# Reading an interface one substitution at a time

The target is a DUF2489 domain-containing protein from Burkholderiales.

Target sequence: MKKHTTHWEYVRSVRQQVVSTAQAMLDGRLSFLIGSRQLAGLRHETDITDDDADFLIFVAIDSETDAFPLGSVREHWDQRALAKLEPKIKEAEFWASTVGADACRSLIARFAE

Starting binder: MRYQRKVLELMDRRLEELERRAAAGDPEARREYERLAGTRELLAESFPEMIRLREEFEGGAAQ

Predicted complex (target, then binder):
Amino acid sequence: MKKHTTHWEYVRSVRQQVVSTAQAMLDGRLSFLIGSRQLAGLRHETDITDDDADFLIFVAIDSETDAFPLGSVREHWDQRALAKLEPKIKEAEFWASTVGADACRSLIARFAE
Amino acid sequence: MRYQRKVLELMDRRLEELERRAAAGDPEARREYERLAGTRELLAESFPEMIRLREEFEGGAAQ
């Protein structure tokens, strides 16, 4: 049945998206806050347990930072209010990179094949 | 503290598994244990500050 082949091809493509996202985070091309939100959202599509330790790191990061305006949402915020919060967003970004970097490397190693 | 305790509990379960495998001589499990334990410590130490940032942000976001 084509659905079984299509399912595994889909899982493989999502796993490669995880690798690409994690590598971009490590390379500084993608924010760790944005990247963590993306990885937390992708975890259900990778055919892996819900309590996987690497994905749980990104769930924790996203859970603690999910109120911060990121990307295009920032354009809809009062710019004075955003400017006051910017140092806190930068602090959260640094924190996320500190706690999430090793999990990024682990996911790349696990899913690179 | 919405999900913090659950995340730490799940990490602790994984650390127990890795510790048993490392004690049995699995060098990858030992490396994974040390890495995850360090991350768990950093995460636990940072939760109070992240809670303060989130509360301040949520309390002021509408202004």

All structures here are computed, and each change in binding reflects a model's assessment of the predicted interface rather than a measurement.

## R14Y + F57Y

On the binder's first helix, R14 grazes target A53. On its second, F57 nestles among target A67, F68, P69, W77 and L85. What happens when both become tyrosine?

The modelled interface holds about level, and the starting design remains the incumbent. Y14 rests against A53, while Y57 loses P69 but hydrogen-bonds to the A67 backbone. Keeping an aromatic ring probably preserves most of the fit.

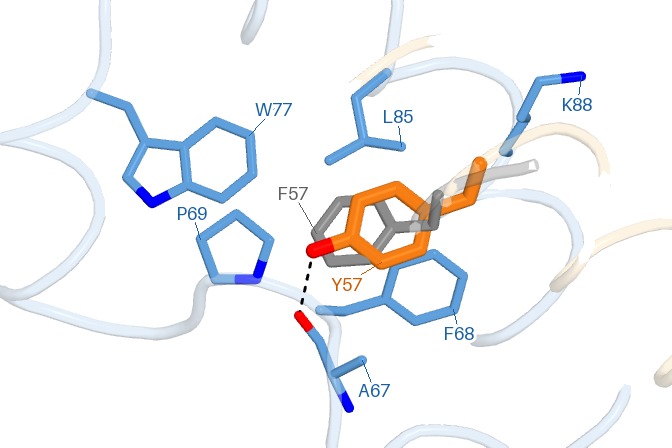
Binder F57→Y near target A67, F68 and W77, with the old side chain gray, the new one orange and target residues blue. Throughout, dashed lines are the polar contacts of just the one model drawn; only those that persist from model to model count as bonds in the text.

## L36N + R54E

Binder L36 touches target A53, and binder R54 forms a salt bridge with target E64. How do a polar amide and a reversed charge fare?

The pair is predicted to be harmful and is dropped. No reliable pose emerges, so the new contacts are unknown. Repulsion between E54 and E64 is plausible, though losing the leucine could also matter.

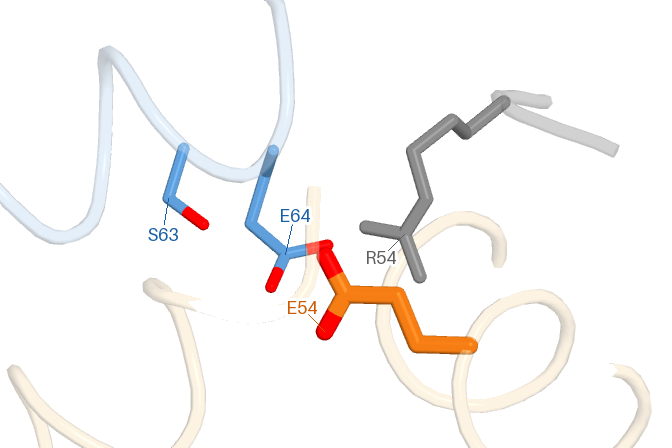
Binder R54→E, overlaid on the earlier pose, beside target S63 and E64.

## M50R

Binder M50, on the second helix, lies against target A92 and W95, with the acidic E91 nearby. What does a positive charge do here?

It is predicted to be harmless but no better, so the incumbent stays. R50 forms a salt bridge with E91, the binder shifts, and its S46 loses hold of W95. The gains and losses may cancel.

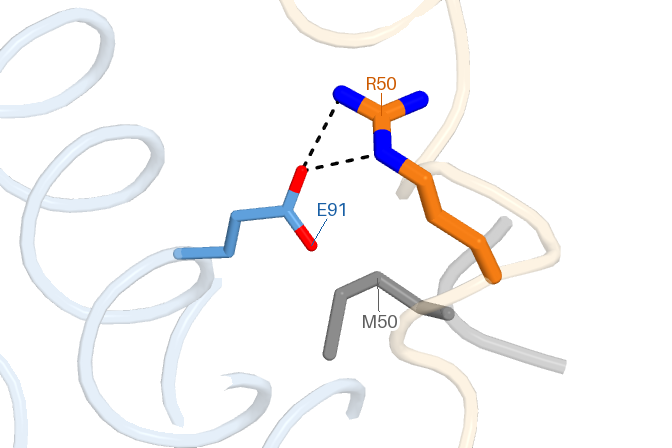
Binder M50→R near target E91, with the old binder overlaid on the new pose.

## R14T + S46T

Binder R14 only brushes target A53, whereas binder S46 touches and hydrogen-bonds to target W95. What comes of threonine at both sites?

The modelled interface improves, and this variant becomes the incumbent. T46 keeps the bond to W95, and T14 remains peripheral. Binder L42 now meets target V99, and binder F57 reaches target K88 and I89. The second helix may sit more snugly, but neither substitution can be credited alone.

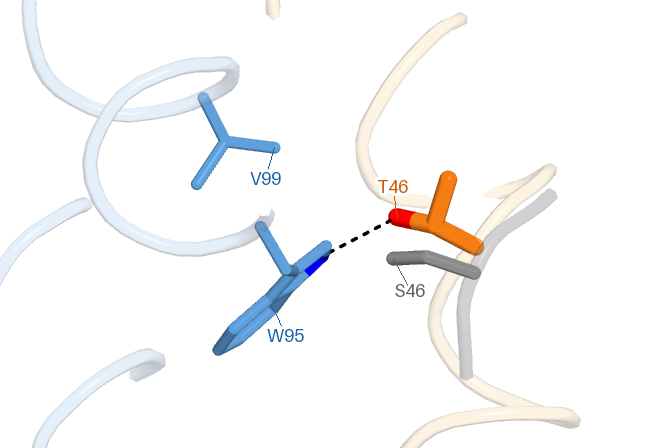
Binder S46→T beside target W95 and V99.

## T39Q

Binder T39, on the second helix, leans on target I57. How does a longer polar side chain compare?

Glutamine is predicted to be helpful and is carried forward. Q39 hydrogen-bonds to the backbone of target V99 and lies against D102. Binder R35 gains a salt bridge to D102, and binder M50 reaches target F68. The extra length probably lets the amide find a partner beyond threonine's reach.

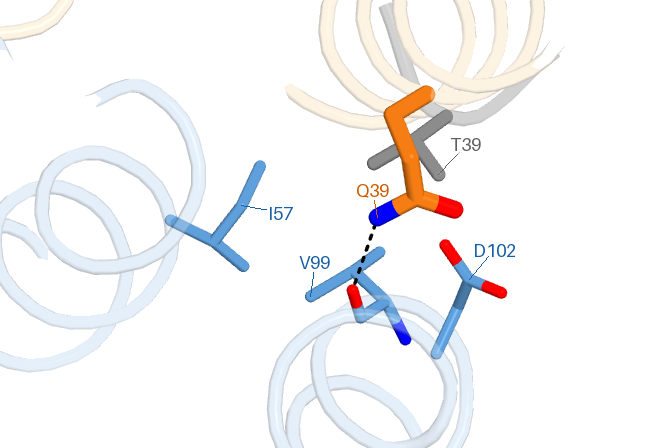
Binder T39→Q among target I57, V99 and D102.

## R35H + T46F

Binder R35 forms salt bridges with target D54 and D102 and a hydrogen bond with S106. Binder T46 hydrogen-bonds to target W95. What if both become rings?

The modelled interface deteriorates sharply, and the pair is discarded. H35 hydrogen-bonds to D54, but being shorter and mostly neutral, it forms no salt bridges. F46 touches target I61, W95 and V99 without the hydrogen bond, and binder Q39 loses its backbone bond too. The added nonpolar contact apparently cannot replace these polar links.

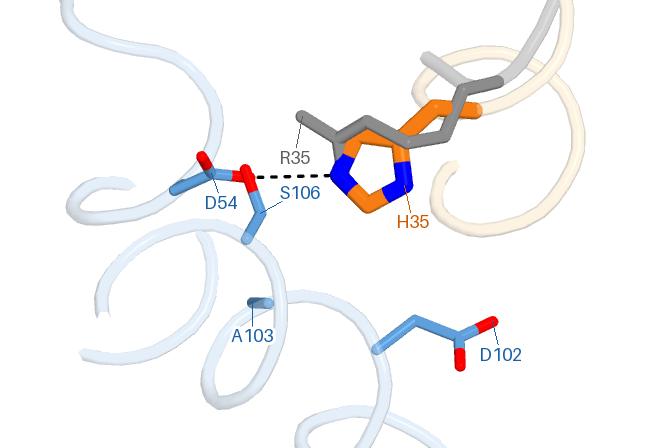
Binder R35→H near target D54, D102 and S106.

## R2H

Binder R2, in the loop at the start of the chain, skims target S63 and E64. Does histidine make a difference?

The modelled interface is essentially unchanged, and the incumbent stands. H2 is just as loosely engaged, suggesting that this side chain contributes little.

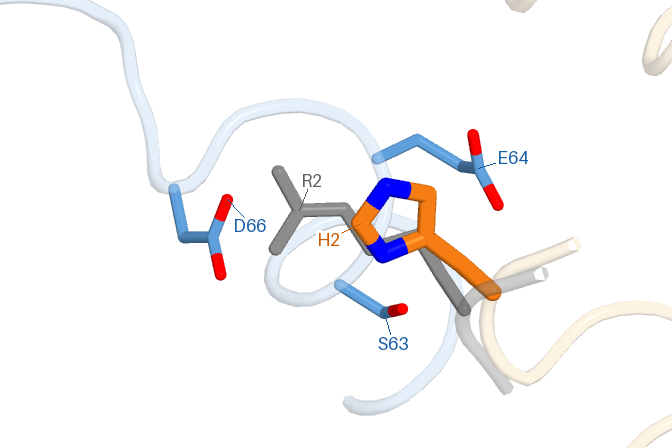
Binder R2→H near target S63, E64 and D66.

## M11E + F47V

Binder M11 contacts target I57, while binder F47 spans target A60, E64 and W95. What follows from an acid at the first site and a smaller hydrophobe at the second?

The combination is predicted to be harmful and is set aside. E11 lies against target A53, V47 hardly reaches W95, and binder Q39 loses its bond to target V99. Valine probably leaves a gap, and glutamate may suit its nonpolar surroundings poorly, but the effects cannot be separated.

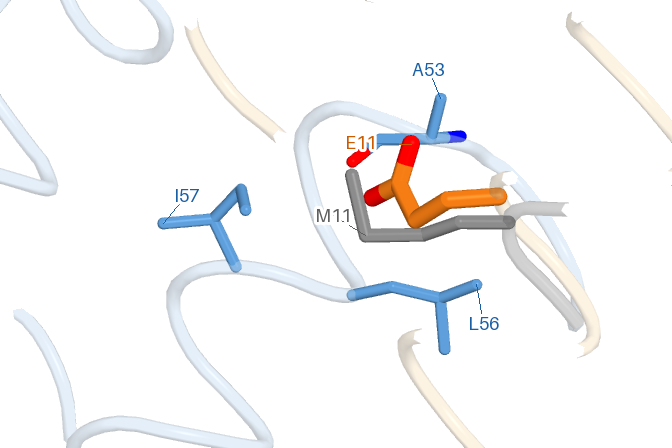
Binder M11→E near target A53, L56 and I57.

## L10I + Q39D

Binder L10 rests on target D51 and L56. Binder Q39 bonds to the target's V99 backbone and touches D102. How do an isomer and a short acid perform?

The modelled interface deteriorates, so the incumbent stays. I10 keeps leucine's partners, while D39 loses the backbone bond and brings negative charge close to target D54 and D102. That repulsion makes aspartate the likelier cause.

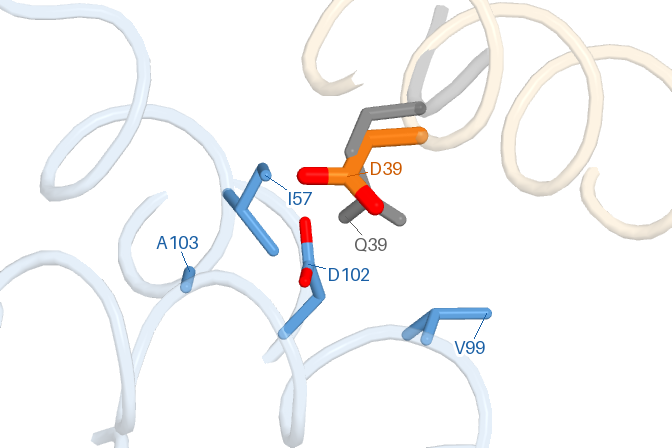
Binder Q39→D near target I57, V99 and D102.

## M50L

Binder M50 now touches target E64, F68, A92 and W95. Is leucine, another hydrophobe, interchangeable with it?

The exchange is predicted to be very harmful and is rejected. L50 keeps the other partners but misses F68, and binder T46 and F47 lose links to W95. Methionine's longer, unbranched chain probably fits this space in a way leucine cannot.

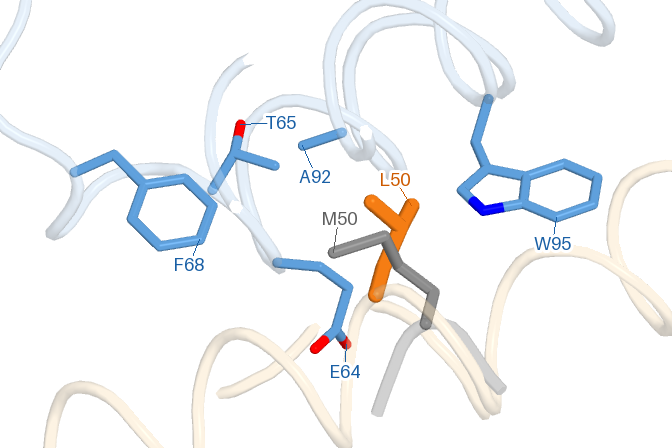
Binder M50→L among target F68, A92 and W95.

## Y3K + M11L

Binder Y3, in the opening loop, touches target V59 and S63, hydrogen-bonding to the latter through its backbone. Binder M11 meets target I57. What do lysine and leucine bring?

Together they are predicted to be helpful, giving a new incumbent. K3 retains the bond to S63, although it sits near the like-charged target R43. L11 settles against target A53 and L56. Leucine may suit that nonpolar patch better, but the contacts do not clearly explain the gain.

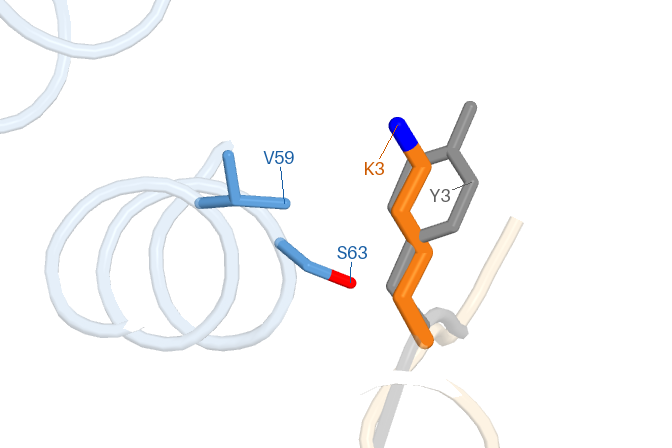
Binder Y3→K beside target V59 and S63.

## L53I

Binder L53, late in the second helix, contacts target K88, E91 and A92. Does moving its branch point matter?

The modelled interface improves, and isoleucine joins the incumbent. I53 keeps K88 and E91 but leaves A92, and binder T46 retains only its hydrogen bond to target W95. The contacts offer no evident reason for the improvement.

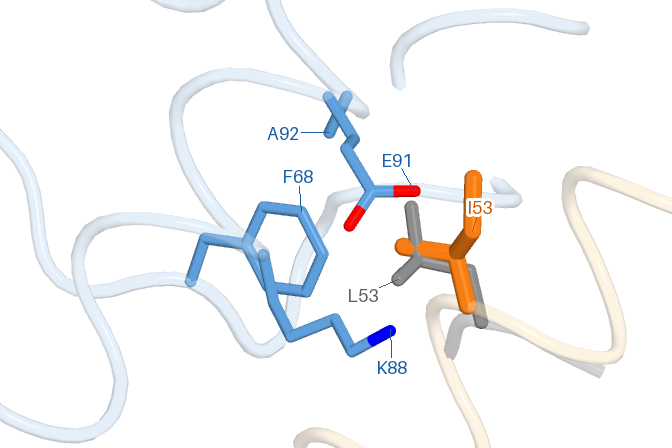
Binder L53→I near target K88, E91 and A92.

## V7I + M50R

Binder V7, on the first helix, touches target L56 and A60, while binder M50 sits against target F68, A92 and W95. How does this incumbent take a larger hydrophobe alongside arginine?

The modelled interface deteriorates severely, and neither substitution is kept. I7 touches target V59 and A60. R50 abandons methionine's partners for a salt bridge to target E91 and a backbone hydrogen bond to K88. The binder shifts, and its R35 loses bonds to target D102 and S106, so the disturbance seems to spread along the helix.

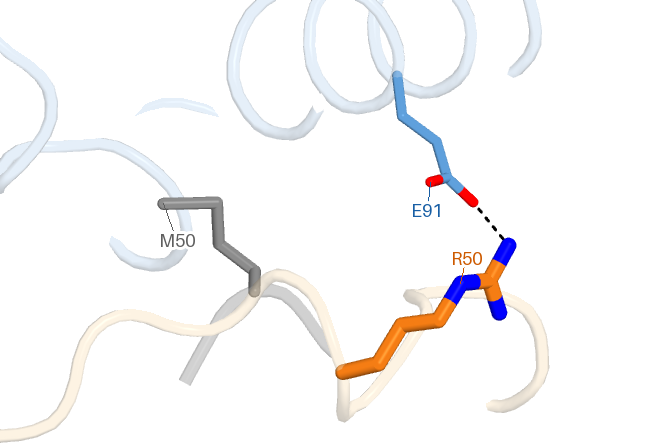
Binder M50→R near target E91, with the old binder superimposed on the new pose.

## L10G

Binder L10 lies against target D51 and L56. What happens without its side chain?

Glycine is predicted to be harmless, though it brings no advantage and is not adopted. G10 scarcely touches L56, which suggests that leucine's contacts at this edge are dispensable.

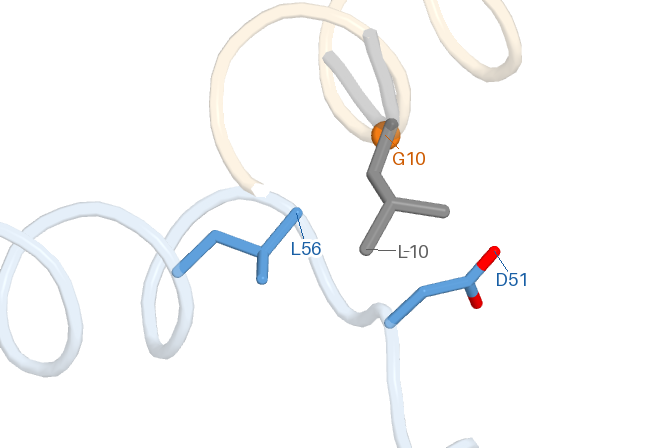
Binder L10→G beside target D51 and L56.

## M50R

Binder M50 still contacts target F68, A92 and W95. What does arginine do in this incumbent with V7 left intact?

On its own it is predicted to be strongly harmful, and methionine stays. R50 again pairs with target E91, the pose moves, and binder R35 loses its salt bridge to target D102. The same substitution was neutral in the starting design, where M50 did not reach F68 and that bridge had not formed. The refined interface probably has more to lose.

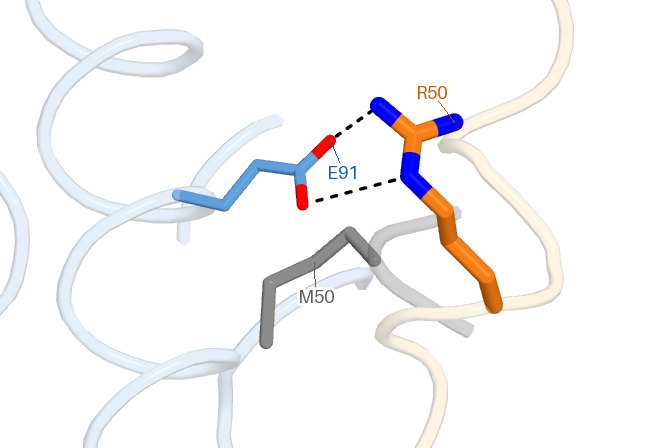
Binder M50→R and target E91, with the old binder placed on the new pose.

## L10G + F57E

Binder L10 touches target D51 and L56. Binder F57 is surrounded by target F68, P69, W77, L85, K88 and I89. How does glycine combine with an acid in place of the ring?

The modelled interface deteriorates drastically, with no dependable pose, and the variant is dropped. Since L10→G alone was tolerated, suspicion falls on F57→E, which would put a charge into a largely hydrophobic pocket.

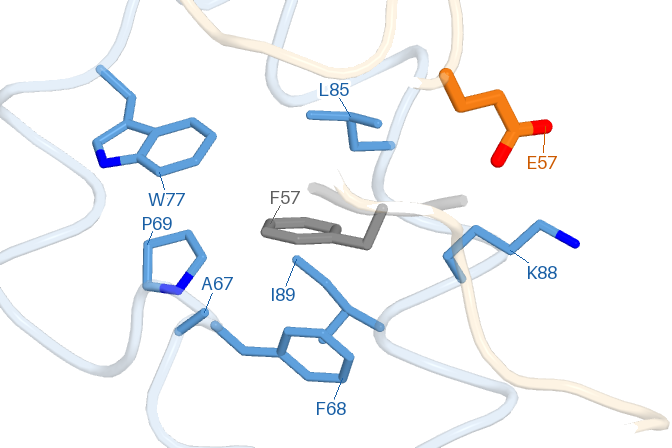
Binder F57→E, overlaid on the earlier pose, among target F68, P69, W77 and L85.

## R54K

Binder R54 lies along target E64 and forms a salt bridge with it. Can lysine, with the same charge, stand in?

The swap is predicted to be very harmful, so arginine stays. K54 still touches E64, but trades the salt bridge for a hydrogen bond to the target's S63 backbone. The reach and broad charged tip of arginine appear to matter beyond charge alone.

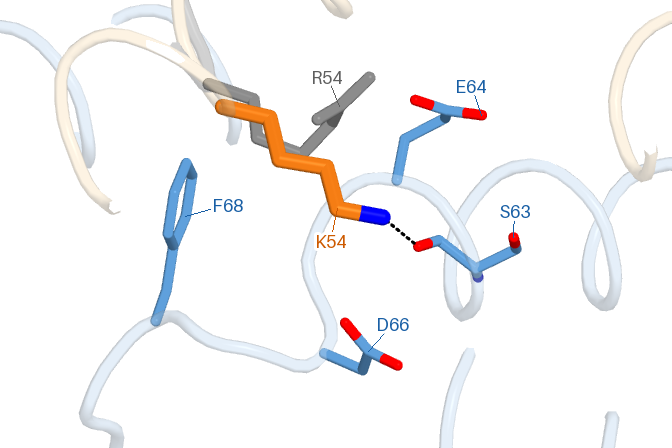
Binder R54→K beside target S63 and E64.

## L10G + M50R

Binder L10 contacts target D51 and L56, and binder M50 contacts target F68, A92 and W95. What happens when glycine and arginine arrive together?

The modelled interface deteriorates, though less than with arginine alone, and the incumbent is retained. G10 makes only faint contact. R50 lies against target E64, A92 and W95 but misses F68, while binder R35 loses D102 and S106. Arginine is the likely liability, and why glycine softens the loss is unclear.

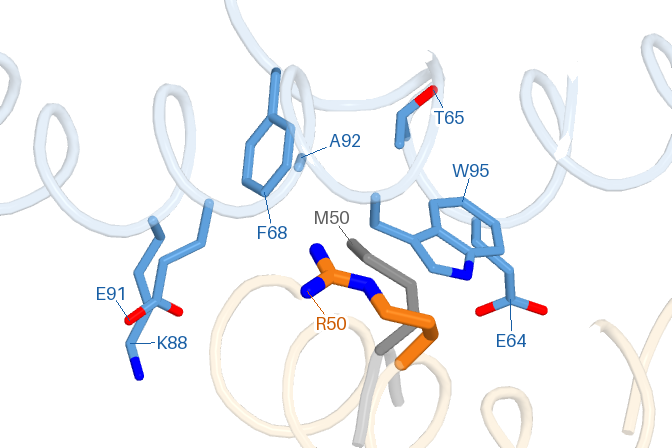
Binder M50→R among target E64, F68, A92 and W95.

## What this target wants

The best design carries Y3→K + M11→L + R14→T + T39→Q + S46→T + L53→I. Its interface is confidently modelled and predicted to be far better than the starting one.

Final binder: MRKQRKVLELLDRTLEELERRAAAGDPEARREYERLAGQRELLAETFPEMIRIREEFEGGAAQ

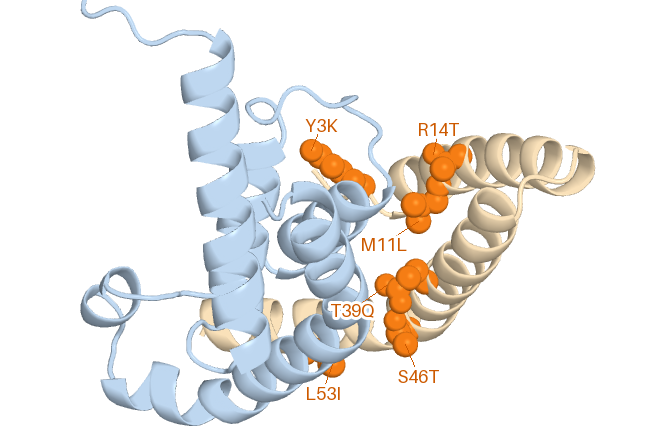
The final complex, with the target pale blue, the binder pale orange and side chains that differ from the start as orange spheres.

The predictions favor a binder whose second helix carries most of the interface. Its nonpolar anchors are an aromatic ring at 57, in the pocket around target F68, W77 and L85, and methionine at 50, between target F68 and W95. Phenylalanine at binder 47 and isoleucine at 53 support them.

The favored polar residues on the binder are arginine at 54 for target E64, arginine at 35 for target D54 and D102, glutamine at 39 for the target's V99 backbone, and a small hydroxyl-bearing side chain at 46 for target W95. Binder positions 2, 10 and 14 look more permissive, and leucine at 11 appears to suit target A53 and L56.

The predictions discourage acids at binder 39, 54 and 57, although each was tried only alongside another substitution. They also warn against arginine at 50 in the refined interface, and against assuming that similar residues are equivalent: leucine for M50 and lysine for R54 each carry a large predicted cost.